A surface that mixes acidic and oily side chains poses a double problem for a binder, which must cover the nonpolar patches without stranding charges away from water. The site studied here, on toxin ParE1 from Flavobacterium sp. J372, is of this kind, with glutamate-rich helices beside a short strand. The binder was a nanobody, whose three variable loops are called CDR1, CDR2 and CDR3. All structures and binding effects below were predicted by a model, and none was measured.

Target sequence: MQYIISEKATEDLEQIWQYTYLQWSEHQADKYYSLLIQKIELIAQNAAIGRRMDDIKEGYRYLTVGSHIIFYKNSEDEAVTIIRILHQRMDIPNRLKDG

Starting nanobody: EVQLVESGGGLVQPGGSLRLSCAASGRSIRFFSTAWFRQAPGQEREFVAGINIVGGSTLYADSVRGRFTNSRDNSKNTLYLQMNSLRAEDTAVYYCAAMHKGTKNGAYDEENVDYWGQGTLVTVSS

A model of the two together, with the target as the first chain:
């Protein structure tokens, strides 16, 4: 199954990498990034593994990885779109608005 | 934005070798799937080699498998294409590409590319 990482989710990944690099090391940043990508691949293989969140945003699901939450939805043509990757302490409803 | 600049092209005899480089700037290429495409005169642009963001796995077009080696150095933000045993049919403008789309296999269609380089010419001539 294919997946698409949205522009905003790509920016989220970059910020997570940069934060981890500054707090720890390049090695740790790459390691955590690889973990996030591995979970995205699992989502692409089976989109049902995340929890539904229709009460906040219809059609979305989420999966927790470390201190972050991957938000995604099924797109047409069997693709999964990764919408955002947000820290669990963020204002999730506000951040999932298109902005 | 990602800016991609290819270099290393030139004239080479059949059986020779070249190494192409693609320097990226603006954003780190570690966050993208990356690929090389090529376009021969009068032909459509075709996939040559790619590196998926998931696991860093590589894929090659059948016409170059065993002769070309694709690699990526995230710390230098640079893609490389080592081309060995070059043939006249490898004559083309070579482009590096970056895209958000990930897949285990075969999502390196030209329509999925988000950022293109301007290309570098490789001429294989006896």
């Amino acid at each position: 199954m294919q997946y698409i990482i949205s522009e905003k989710a790509t920016e989220d990944l970059e910020q997570i990498w940069q934060y981890t690099y500054l707090q720890w090391s390049e090695h740790q940043a790459d390691k955590y990034y690889s973990l996030l990508i591995q979970k995205i691949e699992l989502i692409a293989q089976n989109a049902a593994i995340g929890r539904r969140m229709d009460d906040i945003k219809e059609g979305y699901r989420y999966l927790t990885v470390g201190s972050h939450i991957i938000f995604y939805k099924n797109s047409e043509d069997e693709a999964v779109t990764i919408i955002r990757i947000l820290h669990q302490r963020m204002d999730i409803p506000n951040r999932l608005k298109d902005g | 934005e990602v800016q991609l600049v290819e270099s290393g092209g030139g004239l080479v005899q059949p059986g020779g070798s070249l190494r192409l480089s693609c320097a990226a700037s603006g954003r780190s290429i570690r966050f993208f799937s990356t690929a090389w495409f090529r376009q021969a005169p009068g032909q459509e642009r075709e996939f040559v080699a790619g590196i998926n963001i998931v696991g860093g796995s590589t894929l090659y077009a059948d016409s170059v498998r065993g002769r070309f080696t694709n690699s990526r150095d995230n710390s230098k933000n640079t893609l490389y294409l080592q081309m060995n045993s070059l043939r006249a049919e490898d004559t083309a403008v070579y482009y590096c590409a970056a895209m958000h789309k990930g897949t285990k296999n075969g999502a390196y269609d030209e329509e999925n590319v988000d950022y293109w380089g301007q290309g570098t010419l490789v001429t294989v001539s006896s």

Numbering runs sequentially along each chain rather than by an antibody scheme. Each round made one replacement in the current lead, the best nanobody so far.

The first round changed arginine 30 to phenylalanine in CDR1. The arginine had rested against the target's Trp17, formed salt bridges with its Glu26 and Asp30, and shared a backbone hydrogen bond with its Tyr33. Predicted binding was reduced, and the starting design stayed the lead. The variant could not be placed reliably on the target. A ring might suit the tryptophan, but it probably could not replace a positive charge between two acids.

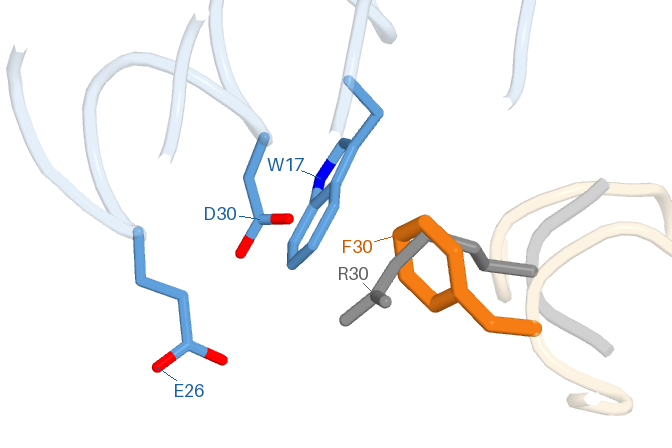
Arginine 30 to phenylalanine, with the old side chain gray, the new one orange, and the target's Trp17, Glu26 and Asp30 blue. Here and below, any dashes link polar atoms that lie close in one sampled model; the text counts only contacts that most of the models share.

Next came threonine 103 to tyrosine, at a CDR3 position that grazed the target's Gln2 and Tyr3. Predicted binding was essentially unchanged, so the replacement was not kept. The tyrosine only brushed Gln2, its ring apparently finding little to cover.

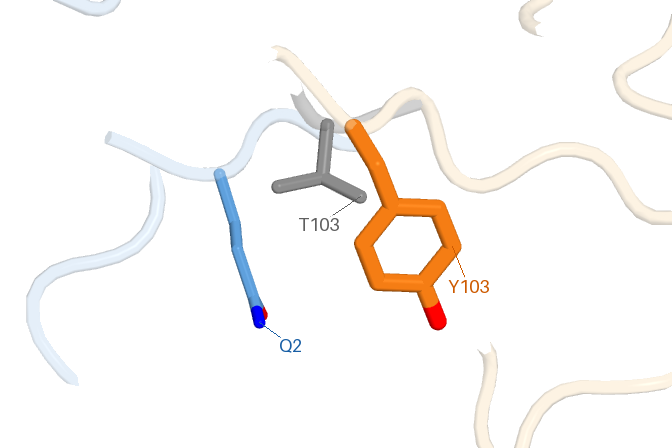
Threonine 103 to tyrosine, with the target's Gln2.

Changing tyrosine 115 to phenylalanine removed a hydroxyl from a CDR3 residue in faint contact with the target's Glu7. Computed binding held about level, and the lead stood. The phenylalanine made no lasting contact, suggesting that the original touch mattered little.

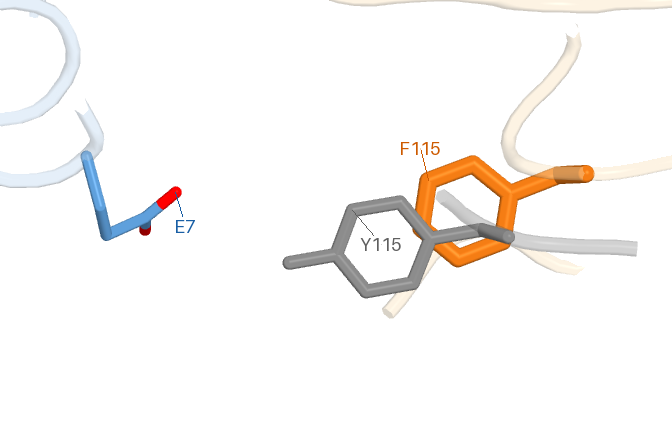
Tyrosine 115 to phenylalanine, with the target's Glu7.

The following round took lysine 101 to serine in CDR3, where the lysine lay against the target's Gln2 and hydrogen-bonded to it. Predicted binding was greatly improved, and this variant became the current lead. Serine sat against the target's Ile4, while the binder's His100 gained contact with target Ile5 and its Val54 lost contact with target Tyr3. A shorter side chain may have let the loop settle better along the strand.

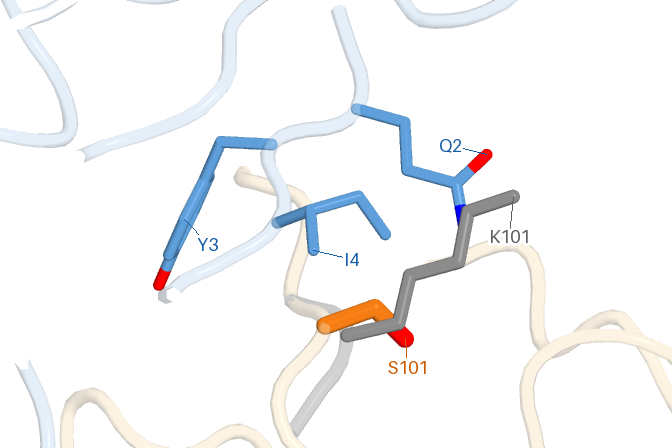
Lysine 101 to serine, with the target's Gln2, Tyr3 and Ile4.

In CDR2, isoleucine 53 to phenylalanine enlarged a residue that leaned on the target's Tyr3. Computed binding went up sharply, making this the current lead, with Ser101 carried forward. The ring reached the target's Tyr3, Ile5 and Ile37, probably filling a nonpolar patch between strand and helix more fully. The gain came even though the binder's His100 and Ser101 lost their new side-chain packing.

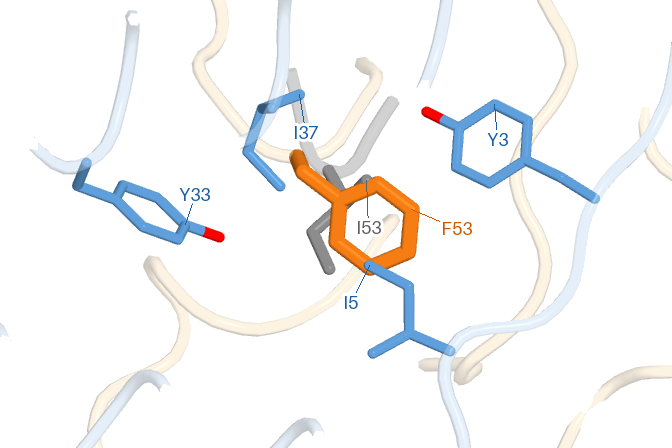
Isoleucine 53 to phenylalanine, with the target's Tyr3, Ile5, Tyr33 and Ile37.

Phenylalanine 32 to glycine removed a CDR1 ring that only skimmed the target's Thr10 and Tyr33. Predicted binding was greatly reduced, and the lead was retained. No dependable bound structure emerged. Such slight contacts do not explain the loss, but the ring may support the nanobody's own loops.

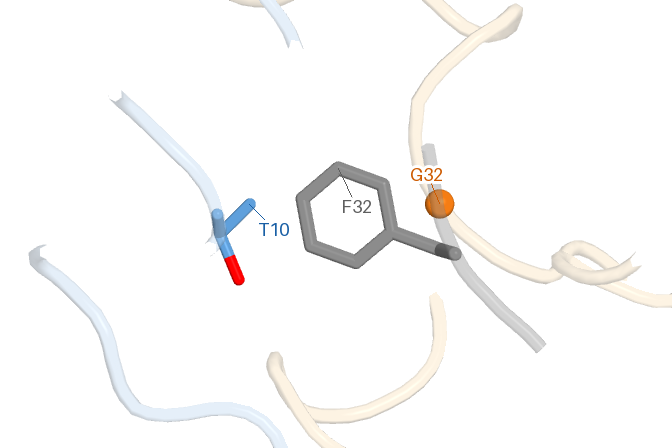
Phenylalanine 32 to glycine, with the target's Thr10.

Glycine 102 to arginine added a long side chain where CDR3 hydrogen-bonded, backbone to backbone, with the target's Tyr3. Computed binding went down steeply, so glycine stayed. The binder's position became uncertain. Paired backbones may leave little room here, or the loop may need a shape that glycine adopts most easily.

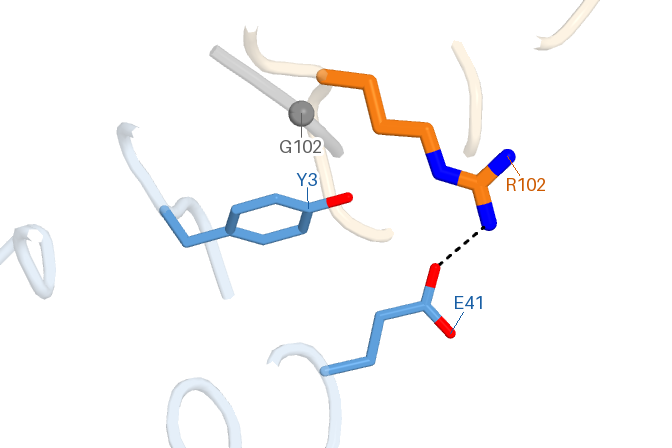
Glycine 102 to arginine, with the target's Tyr3 and Glu41.

Valine 54 to leucine lengthened a CDR2 residue that, in the current lead, touched the target's Tyr33, Ser34 and Ile37. Predicted binding was about the same, and valine was kept. Leucine held on to Ser34 and Ile37 but not Tyr33, so either nonpolar side chain seemed adequate.

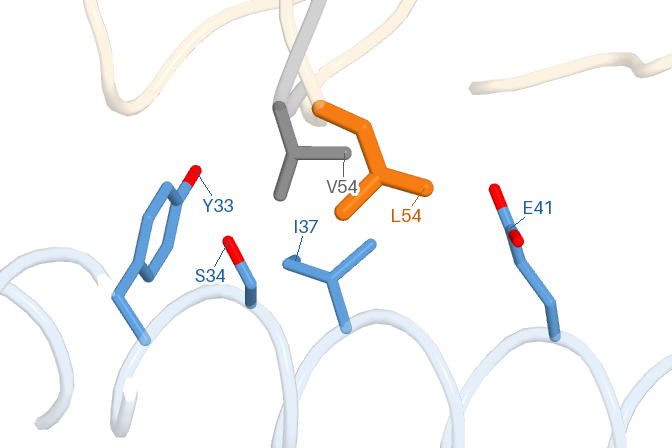
Valine 54 to leucine, with the target's Tyr33, Ser34, Ile37 and Glu41.

Glycine 102 to leucine put an uncharged side chain at the backbone link to the target's Tyr3. The result was a large reduction in predicted binding, leaving the lead in place. Again no trustworthy complex was obtained, which suggested that charge alone had not been arginine's problem.

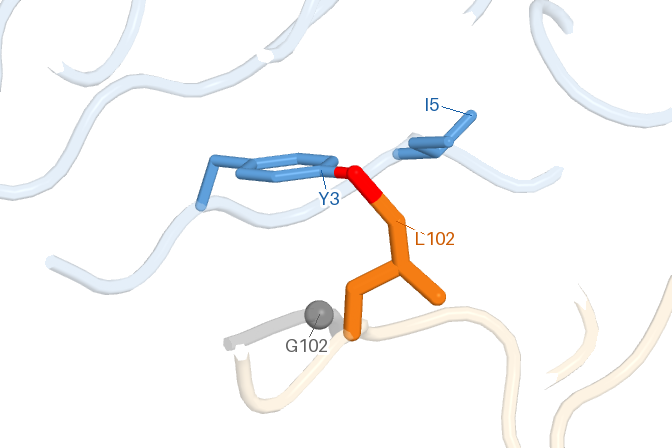
Glycine 102 to leucine, with the target's Tyr3 and Ile5.

Phenylalanine 31 to isoleucine altered a CDR1 residue nestled among the target's Leu13, Glu14, Trp17 and Tyr33. Computed binding went far down, and the variant was dropped. It had no well-defined position on the target, perhaps because a branched chain cannot fill the space of a flat ring.

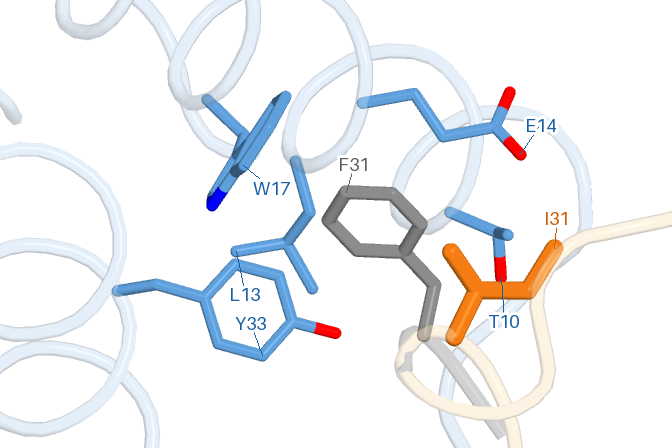
Phenylalanine 31 to isoleucine, with the target's Thr10, Leu13, Glu14, Trp17 and Tyr33.

Phenylalanine 31 to histidine offered the same four target residues a smaller, polar ring. Predicted binding was strongly reduced, and the lead did not change. The binding arrangement was again unresolved. Flatness alone seemed insufficient in this largely nonpolar hollow.

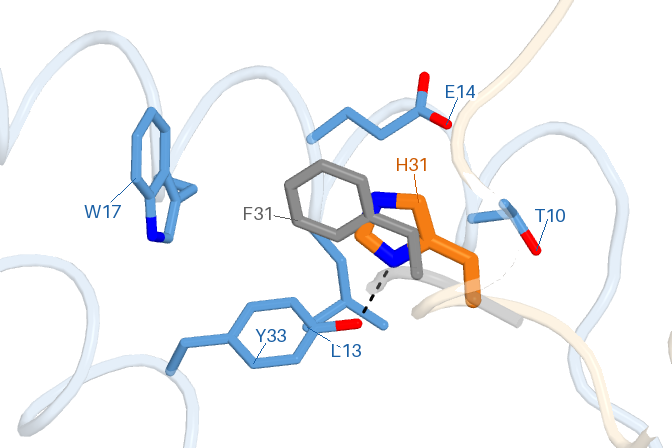
Phenylalanine 31 to histidine, with the target's Thr10, Leu13, Glu14, Trp17 and Tyr33.

Glycine 102 to alanine added just a methyl group beside the backbone bond to the target's Tyr3. Computed binding went down markedly, and glycine remained. That bond survived, but the binder's Asn52 lost a hydrogen bond to target Glu41, and its Val54 left target Ser34. As with arginine and leucine, crowding or backbone strain was a plausible cause.

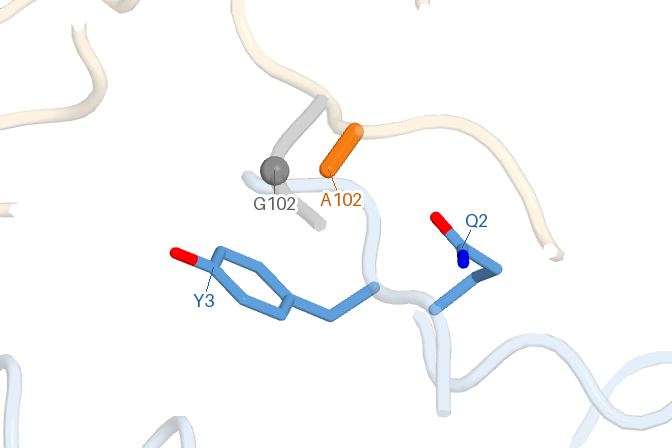
Glycine 102 to alanine, with the target's Gln2 and Tyr3.

Arginine 27 to methionine neutralized a CDR1 residue that formed salt bridges with the target's Glu7 and Glu14. Predicted binding was much reduced, so arginine was retained. Methionine found no stable partner, the binder's Phe31 lost target Leu13, and its Val54 lost target Ser34 and Ile37. The charge pairing probably helped seat the whole nanobody.

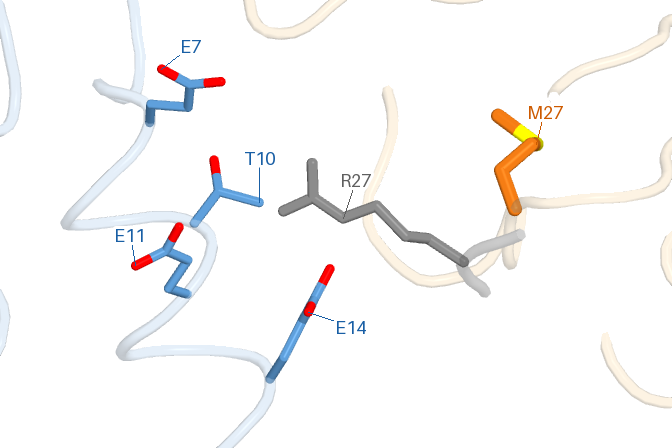
Arginine 27 to methionine, with the target's Glu7, Thr10, Glu11 and Glu14.

Phenylalanine 31 to methionine placed a flexible nonpolar chain among the target's Leu13, Glu14, Trp17 and Tyr33. Computed binding went down heavily, and the lead stood. Methionine touched all four, though the binder's Val54 slipped off target Ser34 and Ile37. Together, the replacements here suggested a need for a rigid, nonpolar ring, since merely reaching the same neighbors was not enough.

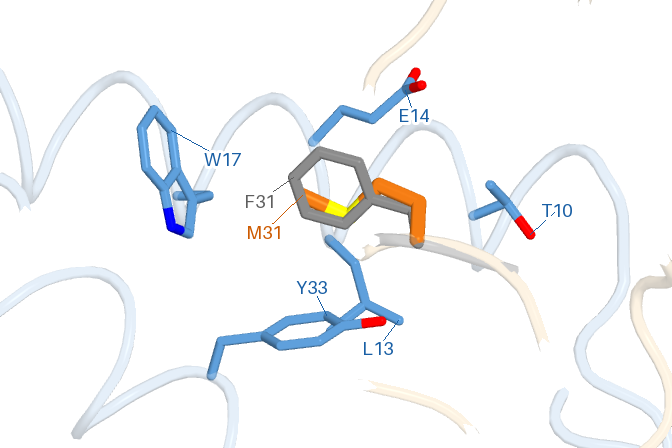
Phenylalanine 31 to methionine, with the target's Thr10, Leu13, Glu14, Trp17 and Tyr33.

Threonine 103 to leucine changed a residue that, in the current lead, hydrogen-bonded to the backbone of the target's Met1. Predicted binding was greatly reduced, and threonine stayed. Leucine just grazed target Gln2 and Tyr3, and the binder's Asn52 and Val54 lost target Glu41 and Ser34, respectively. The Met1 bond had been absent from the starting design, which may explain why tyrosine was tolerated there.

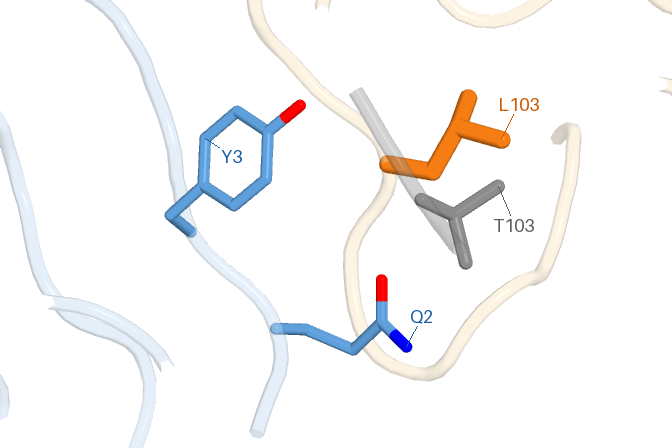
Threonine 103 to leucine, with the old binder laid onto the new pose and the target's Gln2 and Tyr3 drawn.

Histidine 100 to tyrosine involved a CDR3 residue that hydrogen-bonded to the target's Ile5 backbone and both touched and hydrogen-bonded to its Glu7 and Thr10. Computed binding went down by a wide margin, and the variant was set aside. Tyrosine still lay against Glu7 and Thr10 but made none of those bonds. The binder's Arg27 also lost target Glu7, and its Val54 lost target Ser34 and Ile37. Histidine's compact ring and its nitrogens probably fitted this polar spot better.

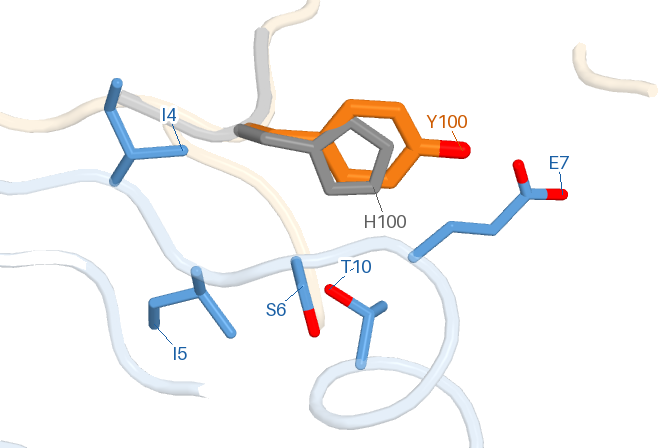
Histidine 100 to tyrosine, with the target's Ile4, Ile5, Ser6, Glu7 and Thr10.

Phenylalanine 32 to asparagine put a polar amide where the ring had lightly met the target's Thr10 and Tyr33. Predicted binding was severely reduced, and the lead was kept. As with glycine, no reliable complex was found, consistent with a structural role for the ring.

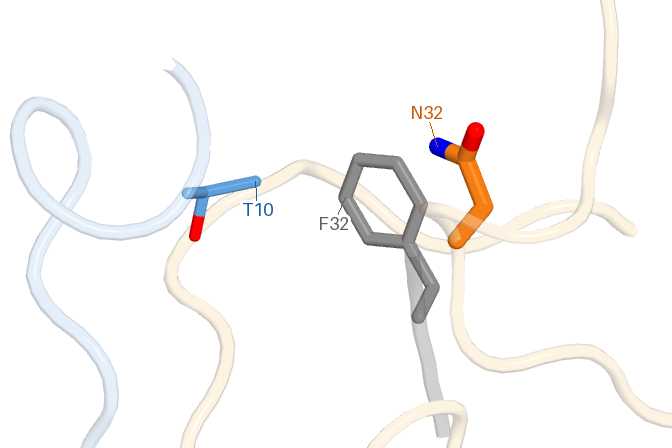
Phenylalanine 32 to asparagine, with the target's Thr10.

Asparagine 52 to aspartate introduced a negative charge at a CDR2 residue hydrogen-bonded to the target's Glu41. Computed binding scarcely moved, and asparagine stayed. The bond gave way to two like charges close together, so the contacts do not explain the tolerance. Water may have screened the repulsion.

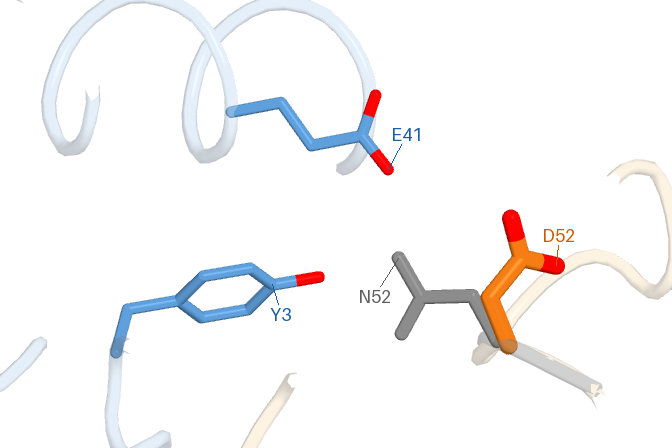
Asparagine 52 to aspartate, with the target's Tyr3 and Glu41.

Phenylalanine 32 to leucine swapped the ring near the target's Thr10 and Tyr33 for a smaller nonpolar group. Predicted binding was greatly reduced, and the lead held. Leucine made no persistent target contact. The binder's Phe31 lost target Leu13, its Phe53 gained target Tyr33, and its Val54 traded target Ser34 and Ile37 for Asp30. This rearrangement suggested that the full ring helps position the surrounding loops.

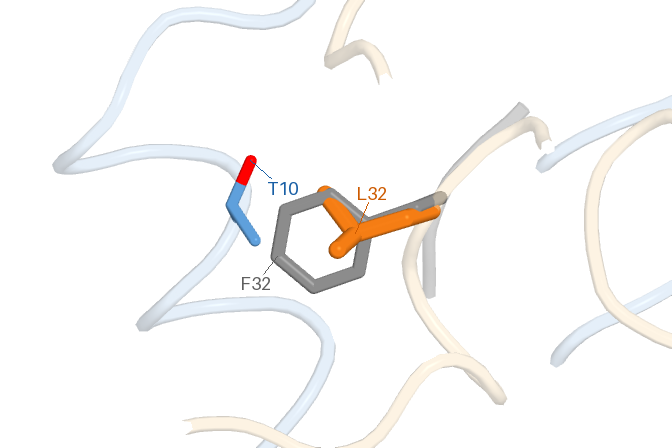
Phenylalanine 32 to leucine, with the target's Thr10.

The best design overall combined lysine 101 to serine with isoleucine 53 to phenylalanine. Its predicted binding was greatly improved over the start, and its interface was modelled with confidence.

Final nanobody: EVQLVESGGGLVQPGGSLRLSCAASGRSIRFFSTAWFRQAPGQEREFVAGINFVGGSTLYADSVRGRFTNSRDNSKNTLYLQMNSLRAEDTAVYYCAAMHSGTKNGAYDEENVDYWGQGTLVTVSS

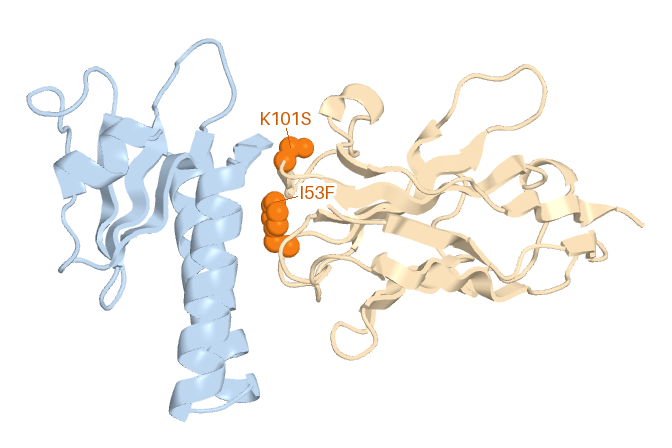
The whole final complex, with the target pale blue, the binder pale orange, and side chains that differ from the start as orange spheres.

For this target, the predictions favor positive charges at binder positions 27 and 30, facing the target's Glu7 and Glu14 and its Glu26 and Asp30, respectively. They favor phenylalanine at binder position 31 beside target Trp17, at 53 across target Tyr3, Ile5 and Ile37, and at 32, probably as internal support. Along the target's strand, the binder fared best with histidine at 100 for hydrogen bonding, a small serine at 101, glycine at 102 for backbone pairing, and threonine at 103 to reach target Met1. Binder positions 52, 54 and 115 each tolerated a conservative replacement without predicted gain. The changes to avoid, by these predictions, are neutralizing the two arginines, shrinking the CDR1 rings, adding a side chain at 102, and giving up the hydrogen bonds at 100 and 103 for extra bulk.